Redesigning a nanobody against the mRNA interferase RelE/StbE

The target is the mRNA interferase RelE/StbE from Hyphomicrobiales: MKPITYTPSAVRALTKLQKSMRLAIVEKLGRYAETGAGDVRALTGRPGARLRVGDYRIVFIETDDAIQVHAIGHRRDIYD

The starting nanobody, numbered sequentially rather than by an antibody scheme: QVQLVESGGGSVQAGGSLRLSCAASGNTSSIYSMGWFRQGPGKEREGVASINTRSGSTYYTDSVKGRFTISQDNAKNTIYLQMNSLKPEDTAMYFCAGTLLRYDLTLYGFAYDYWGRGTQVTVSS

Co-folded model of the target and the binder:
Amino acid sequence: MKPITYTPSAVRALTKLQKSMRLAIVEKLGRYAETGAGDVRALTGRPGARLRVGDYRIVFIETDDAIQVHAIGHRRDIYD
Amino acid sequence: QVQLVESGGGSVQAGGSLRLSCAASGNTSSIYSMGWFRQGPGKEREGVASINTRSGSTYYTDSVKGRFTISQDNAKNTIYLQMNSLKPEDTAMYFCAGTLLRYDLTLYGFAYDYWGRGTQVTVSS
């Protein structure tokens, strides 16, 4: 399973969320890292992808070695 | 519900050792990972060490590698933190934490559901 890392801004965004949504996002990121399952789409015109969890979007970059989460926000606040 | 109770904190001189314990009680069969976090004066809480209670895999923050060892006794629902070669910068309130999430998590506190009240460790020069 690829390790998941979080930028400082992603950590702050997760910390501000209600506990239930934070845990749902962490669980679905873990599932994606382990199995490849999830509502994931490539970003248009730039490297990276996004995972959808309810009304939230998780923007990440996946390399052969790791998944790095760059942003987490409500769909109204995140492009794409 | 899960309750976590830390013990073993105290004051030691630099170079000394302490062993922290964290006993879990309640609905402990669902705990997937447990860990130690610390918060020093004027600092944010940081992850120190964690253990996947199912696989036995461990993770450490860089500043404690080679000095601290996390371990478990599943029969007692207890984890330990053996702290050797203590430095004044290790002075902090140490917290035990646990999570029900099945996926392997690193030292990120936002992923932990249950927290103890903490035990103080003070290392004097």
């Amino acid at each position: 399973m690829k390790p998941i890392t979080y930028t400082p801004s992603a950590v702050r965004a997760l910390t501000k969320l209600q506990k239930s949504m934070r845990l749902a996002i962490v669980e679905k990121l873990g599932r994606y890292a382990e199995t490849g399952a999830g509502d994931v789409r490539a970003l248009t015109g730039r490297p990276g992808a996004r995972l959808r969890v309810g009304d939230y979007r998780i923007v990440f970059i996946e390399t052969d070695d790791a998944i790095q989460v760059h942003a987490i926000g409500h769909r109204r606040d995140i492009y794409d | 519900q899960v309750q976590l109770v830390e013990s073993g904190g105290g004051s030691v001189q630099a170079g000394g050792s302490l062993r922290l314990s964290c006993a879990a009680s309640g609905n402990t069969s669902s705990i997937y990972s447990m860990g130690w976090f610390r918060q020093g004066p004027g600092k944010e809480r940081e992850g120190v060490a964690s253990i996947n209670t199912r696989s036995g895999s461990t993770y450490y923050t860089d500043s404690v590698k080679g000095r601290f060892t996390i371990s478990q006794d599943n029969a007692k629902n207890t984890i330990y933190l053996q702290m050797n070669s203590l430095k004044p910068e290790d002075t902090a309130m140490y917290f035990c934490a646990g999570t029900l999430l099945r996926y392997d998590l690193t030292l990120y506190g936002f992923a932990y559901d249950y927290w103890g009240r903490g035990t103080q460790v003070t290392v004097s020069s």

All structures and outcomes here are computed, and none is measured experimentally.

Problem: What does Y103L/Y108Q, in the binder's CDR3 loop, do to the starting design?

Solution: It ranks worse, so the start remains the template, the design on which mutants are built. There, binder Y103 lies against target helix residues E27, G30, R31 and E34, while binder Y108 touches target T5, Y6 and V11 and hydrogen-bonds to the Y6 backbone. The mutant cannot be placed reliably, so its contacts are unknown.

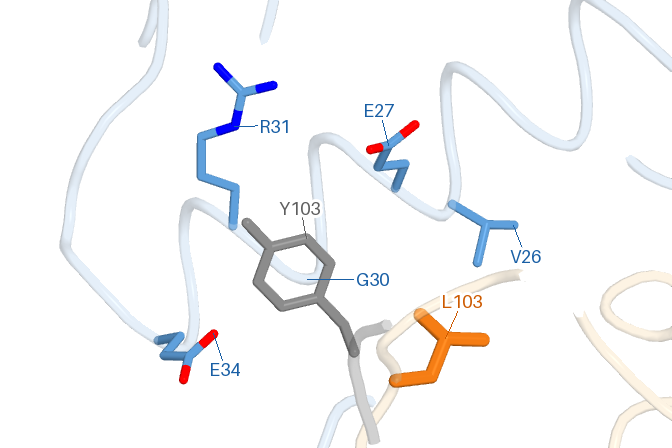
Y103L overlaid on the template's pose, with the old side chain gray, the new one orange and target E27, G30, R31 and E34 blue. Each close-up shows one of several predicted models, with close polar atoms joined by dashes; the text follows the consensus of the predictions, so the two can differ.

Problem: How does Y103F/F110L fare?

Solution: The pair is predicted to be deleterious. It removes the hydroxyl of binder Y103 and the ring of F110, which nestles among target Y6, V11, L14, R22 and V26. Either loss could matter, and the modelled pose is too uncertain to help.

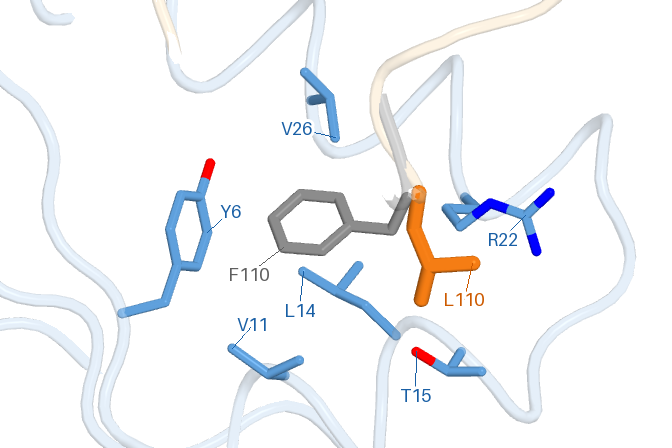
F110L overlaid on the template's pose, among target Y6, V11, L14, R22 and V26.

Problem: What comes of S55R/D113V?

Solution: It ranks better and becomes the template. Binder position 113 trades contact with target K19 for L23, a natural partner for nonpolar valine. Position 55, in CDR2, has no stable contact before or after. Elsewhere, binder R102 gains a salt bridge to target E34, and Y103 a hydrogen bond to the target's R31 backbone, so the benefit may be partly indirect.

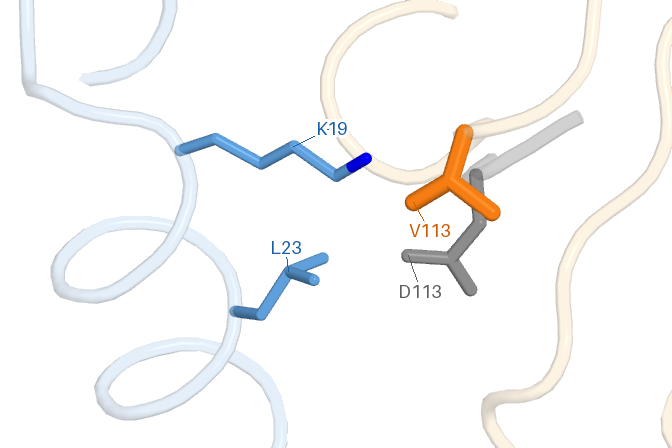
D113V beside target K19 and L23.

Problem: What happens with Y103G/Y108Q?

Solution: This mutant ranks far worse and has no dependable pose. Glycine deletes the ring that spans target M1, E27, G30, R31 and E34, and glutamine replaces the one against target Y6 and V11. Losing so much packing surface probably explains the drop.

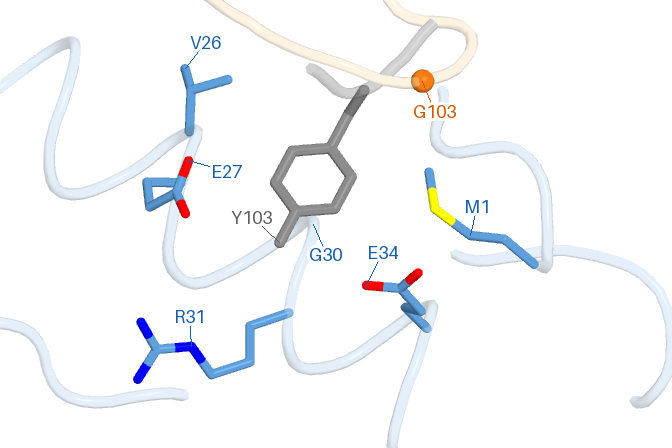
Y103G overlaid on the template's pose, near target M1, E27, G30, R31 and E34.

Problem: How does L100S/L101V compare?

Solution: It is predicted to be strongly beneficial, and both replacements are kept. Binder S100 grazes target L23 and E27, where leucine had no lasting contact, and V101 retains target V26. Binder R55 takes over the salt bridge to target E34 from R102, which now rests on target E27 and bonds to it through its own backbone. Binder Y103 loses its hydrogen bond. Smaller side chains may let the loop settle more comfortably.

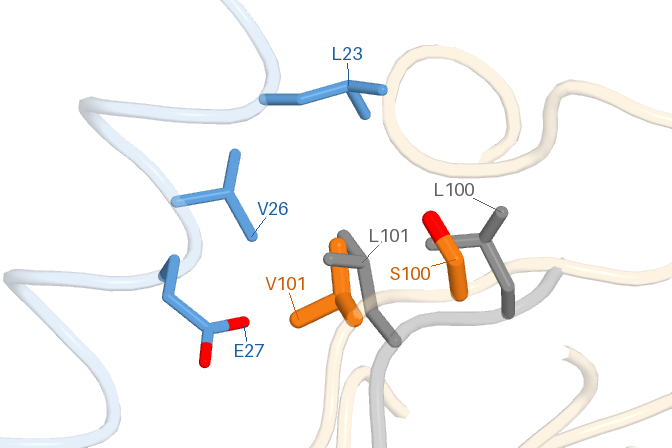
L100S/L101V with target L23, V26 and E27.

Problem: What is the effect of Y108F/F110S?

Solution: The prediction is strongly deleterious. Binder F108 touches target Y6 and L14 but has no hydroxyl to bond to the Y6 backbone. Binder S110 keeps the backbone hydrogen bond that F110 makes to target R22, yet loses all of the ring's packing. Both losses plausibly contribute.

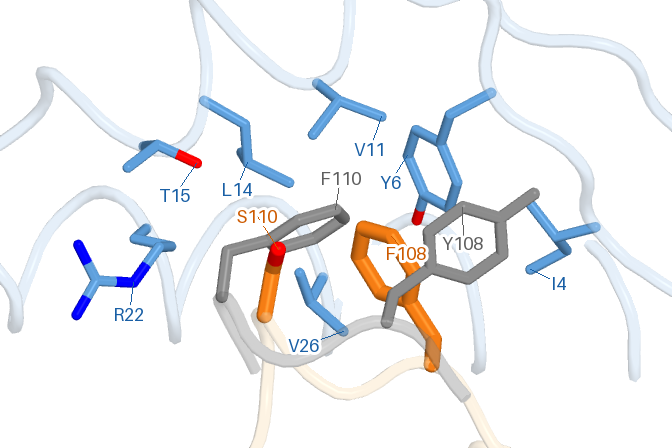
Y108F/F110S among target Y6, V11, L14, R22 and V26.

Problem: Where does D104V/V113E rank?

Solution: It ranks better and is the new template. Binder position 104 shifts from brushing target M1 to brushing V26, while E113 keeps target L23 but loses the K19 contact that valine had picked up. Binder Y59 gains target P3, V101 moves from target V26 to L23 and E27, and R102 loses its polar bonds to target E27. These mixed changes offer no clear explanation.

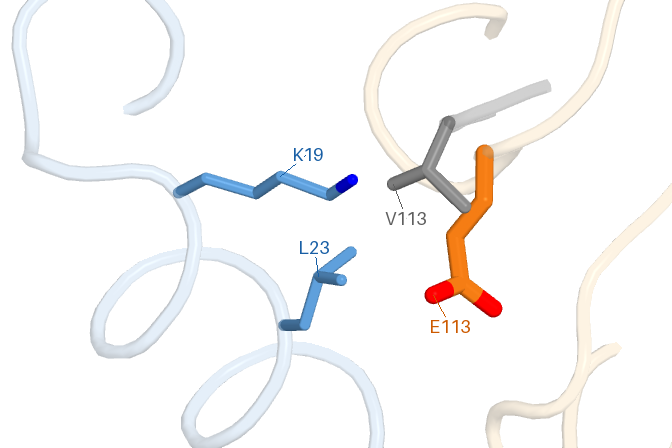
V113E beside target K19 and L23.

Problem: What does R102Y/F110W do?

Solution: It ranks far worse. Binder W110 keeps the contacts of phenylalanine and adds target T15, while Y102 only skims target E27, against which arginine packed. Tryptophan may be too bulky, or the positive charge near E27 may be missed. Touching more residues does not guarantee a better fit.

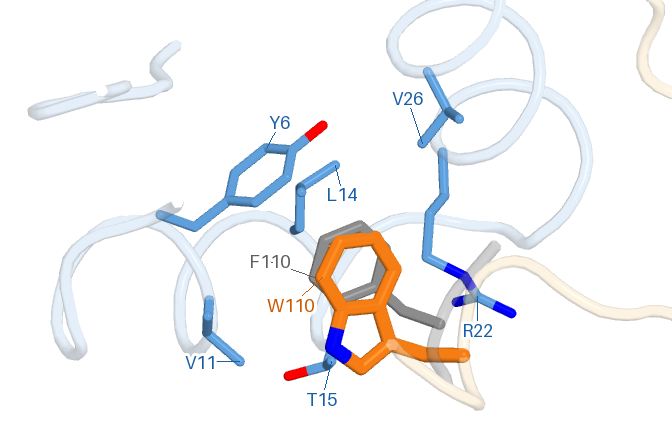
F110W among target Y6, V11, L14, T15, R22 and V26.

Problem: How does Y103L/Y108Q behave on the current template?

Solution: It is again predicted to be deleterious. Binder L103 keeps target G30, R31 and E34 and adds M1. Binder Q108 still touches target Y6 and V11, but loses T5 and the hydrogen bond to Y6. That casts suspicion on position 108, although leucine may also be a poor substitute for a flat ring.

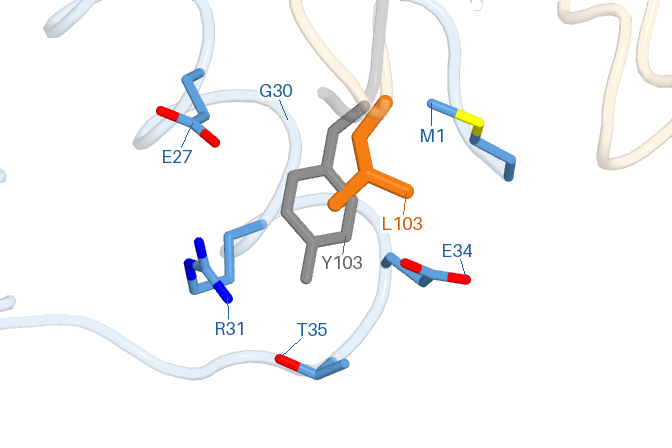
Y103L against target M1, G30, R31 and E34.

Problem: What follows from V104W/Y108F?

Solution: The mutant ranks far worse. Binder W104 sits more fully on target V26 than valine does, but F108 retains only target Y6, giving up T5, V11 and the hydrogen bond. This again suggests that the tyrosine hydroxyl matters, though the tryptophan could share the blame.

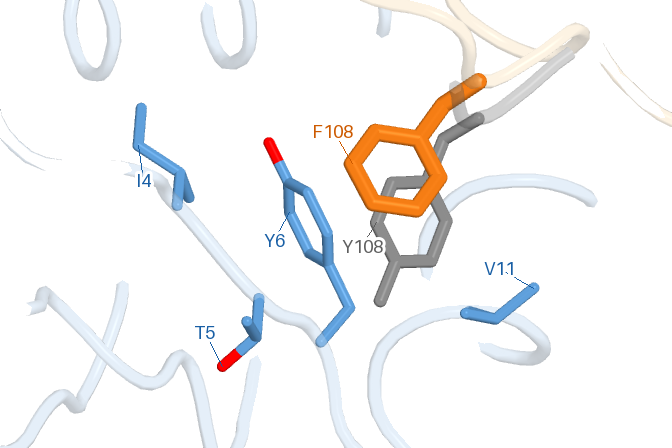
Y108F near target I4, T5, Y6 and V11.

Problem: How does the template respond to R102N/Y103Q?

Solution: These replacements are predicted to be deleterious. Binder N102 hardly reaches target E27, and Q103 leaves target G30, R31 and E34 for V26. The smaller amides appear to cover this helix poorly, and a new salt bridge from binder E113 to target K19 does not compensate.

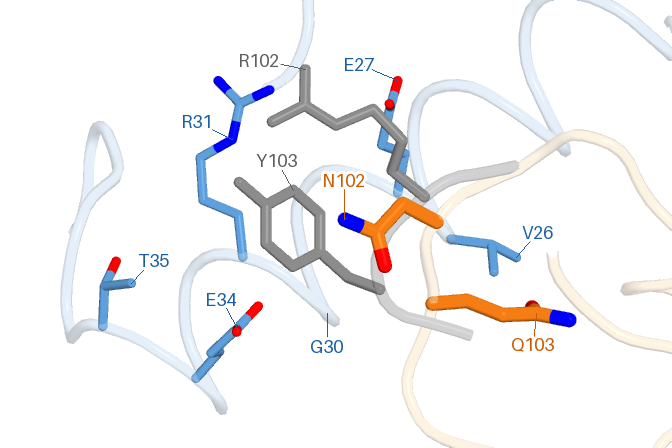
R102N/Y103Q along target V26, E27, G30, R31 and E34.

Problem: What about S33T/V101A?

Solution: It is predicted to be neutral, so the template stays. Binder position 33, in CDR1, makes no consistent contact either way. Binder A101 keeps target L23 but loses E27. New salt bridges, from binder R102 to target E27 and binder E113 to target K19, may offset the lost packing.

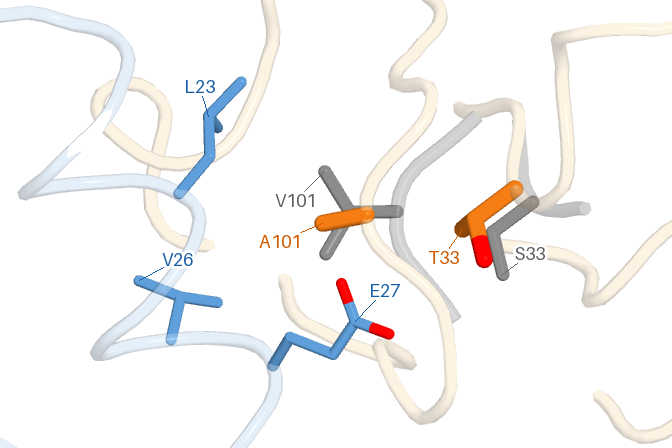
S33T/V101A with target L23, V26 and E27.

Problem: What happens when V101L/V104D restores two starting residues?

Solution: The result ranks far worse. Binder L101 contacts target V26 and E27 instead of L23 and E27, and D104 returns to a glancing contact with target M1. The binder also loses R55's salt bridge and the packing of Y59 and R102. The larger leucine, the added charge or both may shift how it sits.

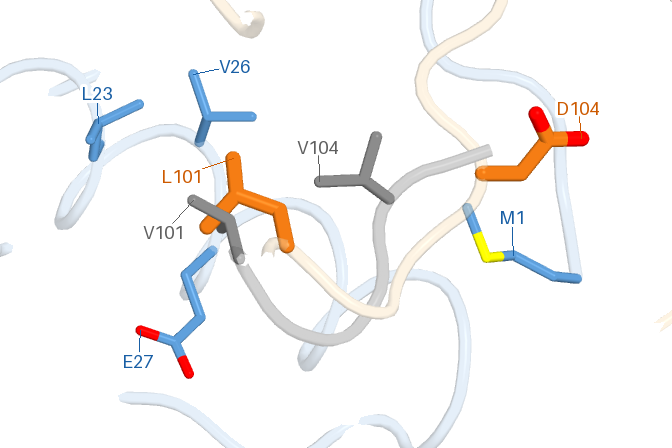
V101L/V104D near target M1, L23, V26 and E27.

Problem: How does S100G/V101P turn out?

Solution: It ranks about the same and is not carried forward. Binder position 100 has no persistent contact in either design, and P101 covers target L23 and E27 as valine does. Another compact, nonpolar residue seems to serve here, even though binder R102 slips off target E27.

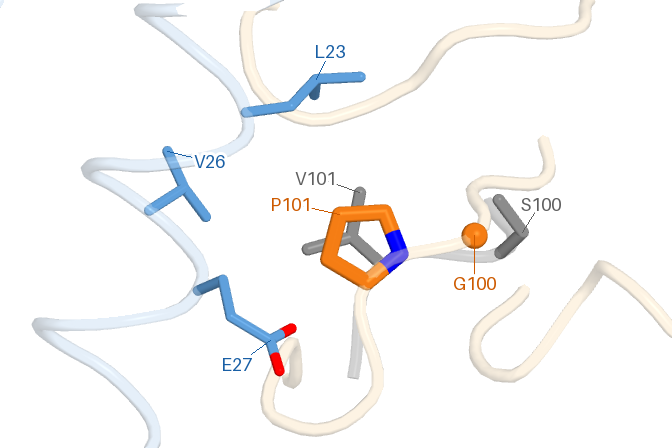
S100G/V101P beside target L23, V26 and E27.

Problem: What does V101S/Y103G bring?

Solution: This pair is predicted to be strongly deleterious. Polar S101 in the binder keeps target E27 but loses nonpolar L23. Binder G103 only grazes target M1, G30 and E34, where tyrosine lay against G30, R31 and E34. Both mutants containing Y103G fall sharply, which points to the ring without isolating it.

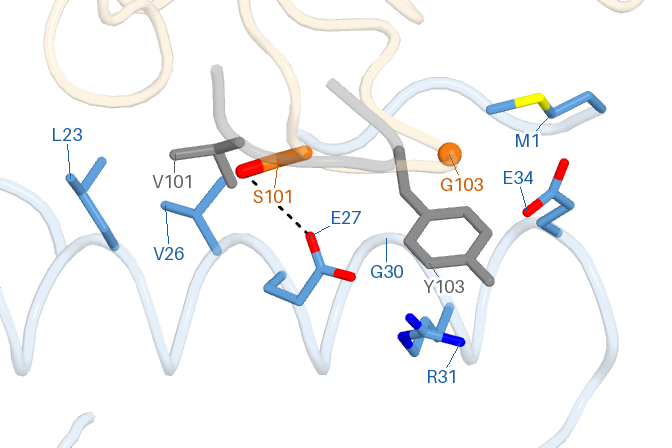
V101S/Y103G with target M1, L23, E27, G30, R31 and E34.

Problem: Where does A111T/E113Q land?

Solution: It ranks worse. Binder T111 packs against target V26, which alanine only brushes, and Q113 keeps target L23, while binder Y59 loses target P3. The contacts give no clear cause, though crowding at 111 or the loss of negative charge near target K19 is possible.

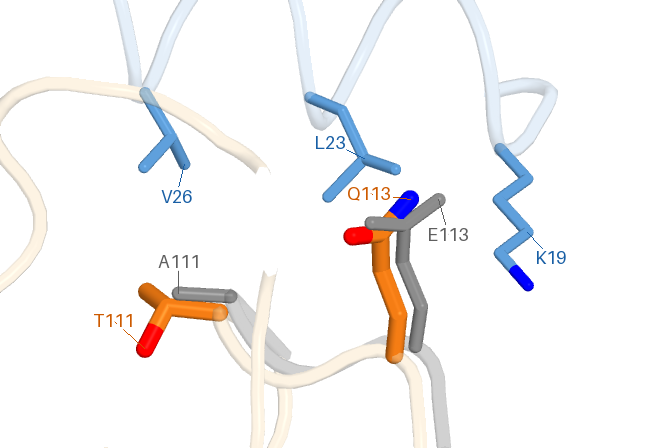
A111T/E113Q near target K19, L23 and V26.

The best design overall carries S55R/L100S/L101V/D104V/D113E. It ranks far better than the start, and its interface is predicted with confidence.

Its sequence is: QVQLVESGGGSVQAGGSLRLSCAASGNTSSIYSMGWFRQGPGKEREGVASINTRRGSTYYTDSVKGRFTISQDNAKNTIYLQMNSLKPEDTAMYFCAGTSVRYVLTLYGFAYEYWGRGTQVTVSS

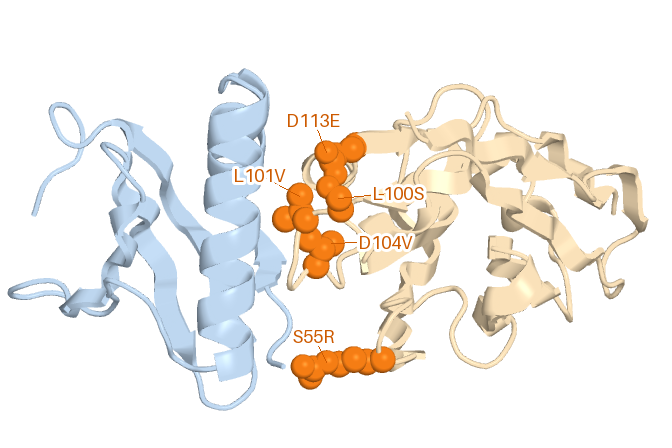
The final complex, with the target pale blue, the binder pale orange and the side chains that differ from the start as orange spheres.

The predictions favor a binder built on three aromatic residues in CDR3. Y103 covers the target helix at G30, R31 and E34. Y108 packs against target T5, Y6 and V11 and hydrogen-bonds to the Y6 backbone. F110 fills a largely nonpolar patch of target Y6, V11, L14, R22 and V26, with its backbone bonded to R22. Every mutant that alters one of these three ranks worse, although replacements always come in pairs, so individual roles remain inferences.

Around this core, the models prefer a compact, nonpolar residue at binder position 101, facing target L23 and E27, with a small neighbor at 100. They also favor binder arginines at 55 and 102, beside the target's acidic E34 and E27. Binder Y59 on target P3 and E113 on target L23 complete the interface, though the chemistry needed there is less clear.

The changes to avoid, by these predictions, are stripping the binder's rings at 103, 108 or 110, removing the hydroxyl at 108, and restoring leucine at 101 together with aspartate at 104. Extra bulk at 104, 110 or 111 also deserves caution, since it adds local contact but appears as W104, W110 or T111 only in mutants that rank worse.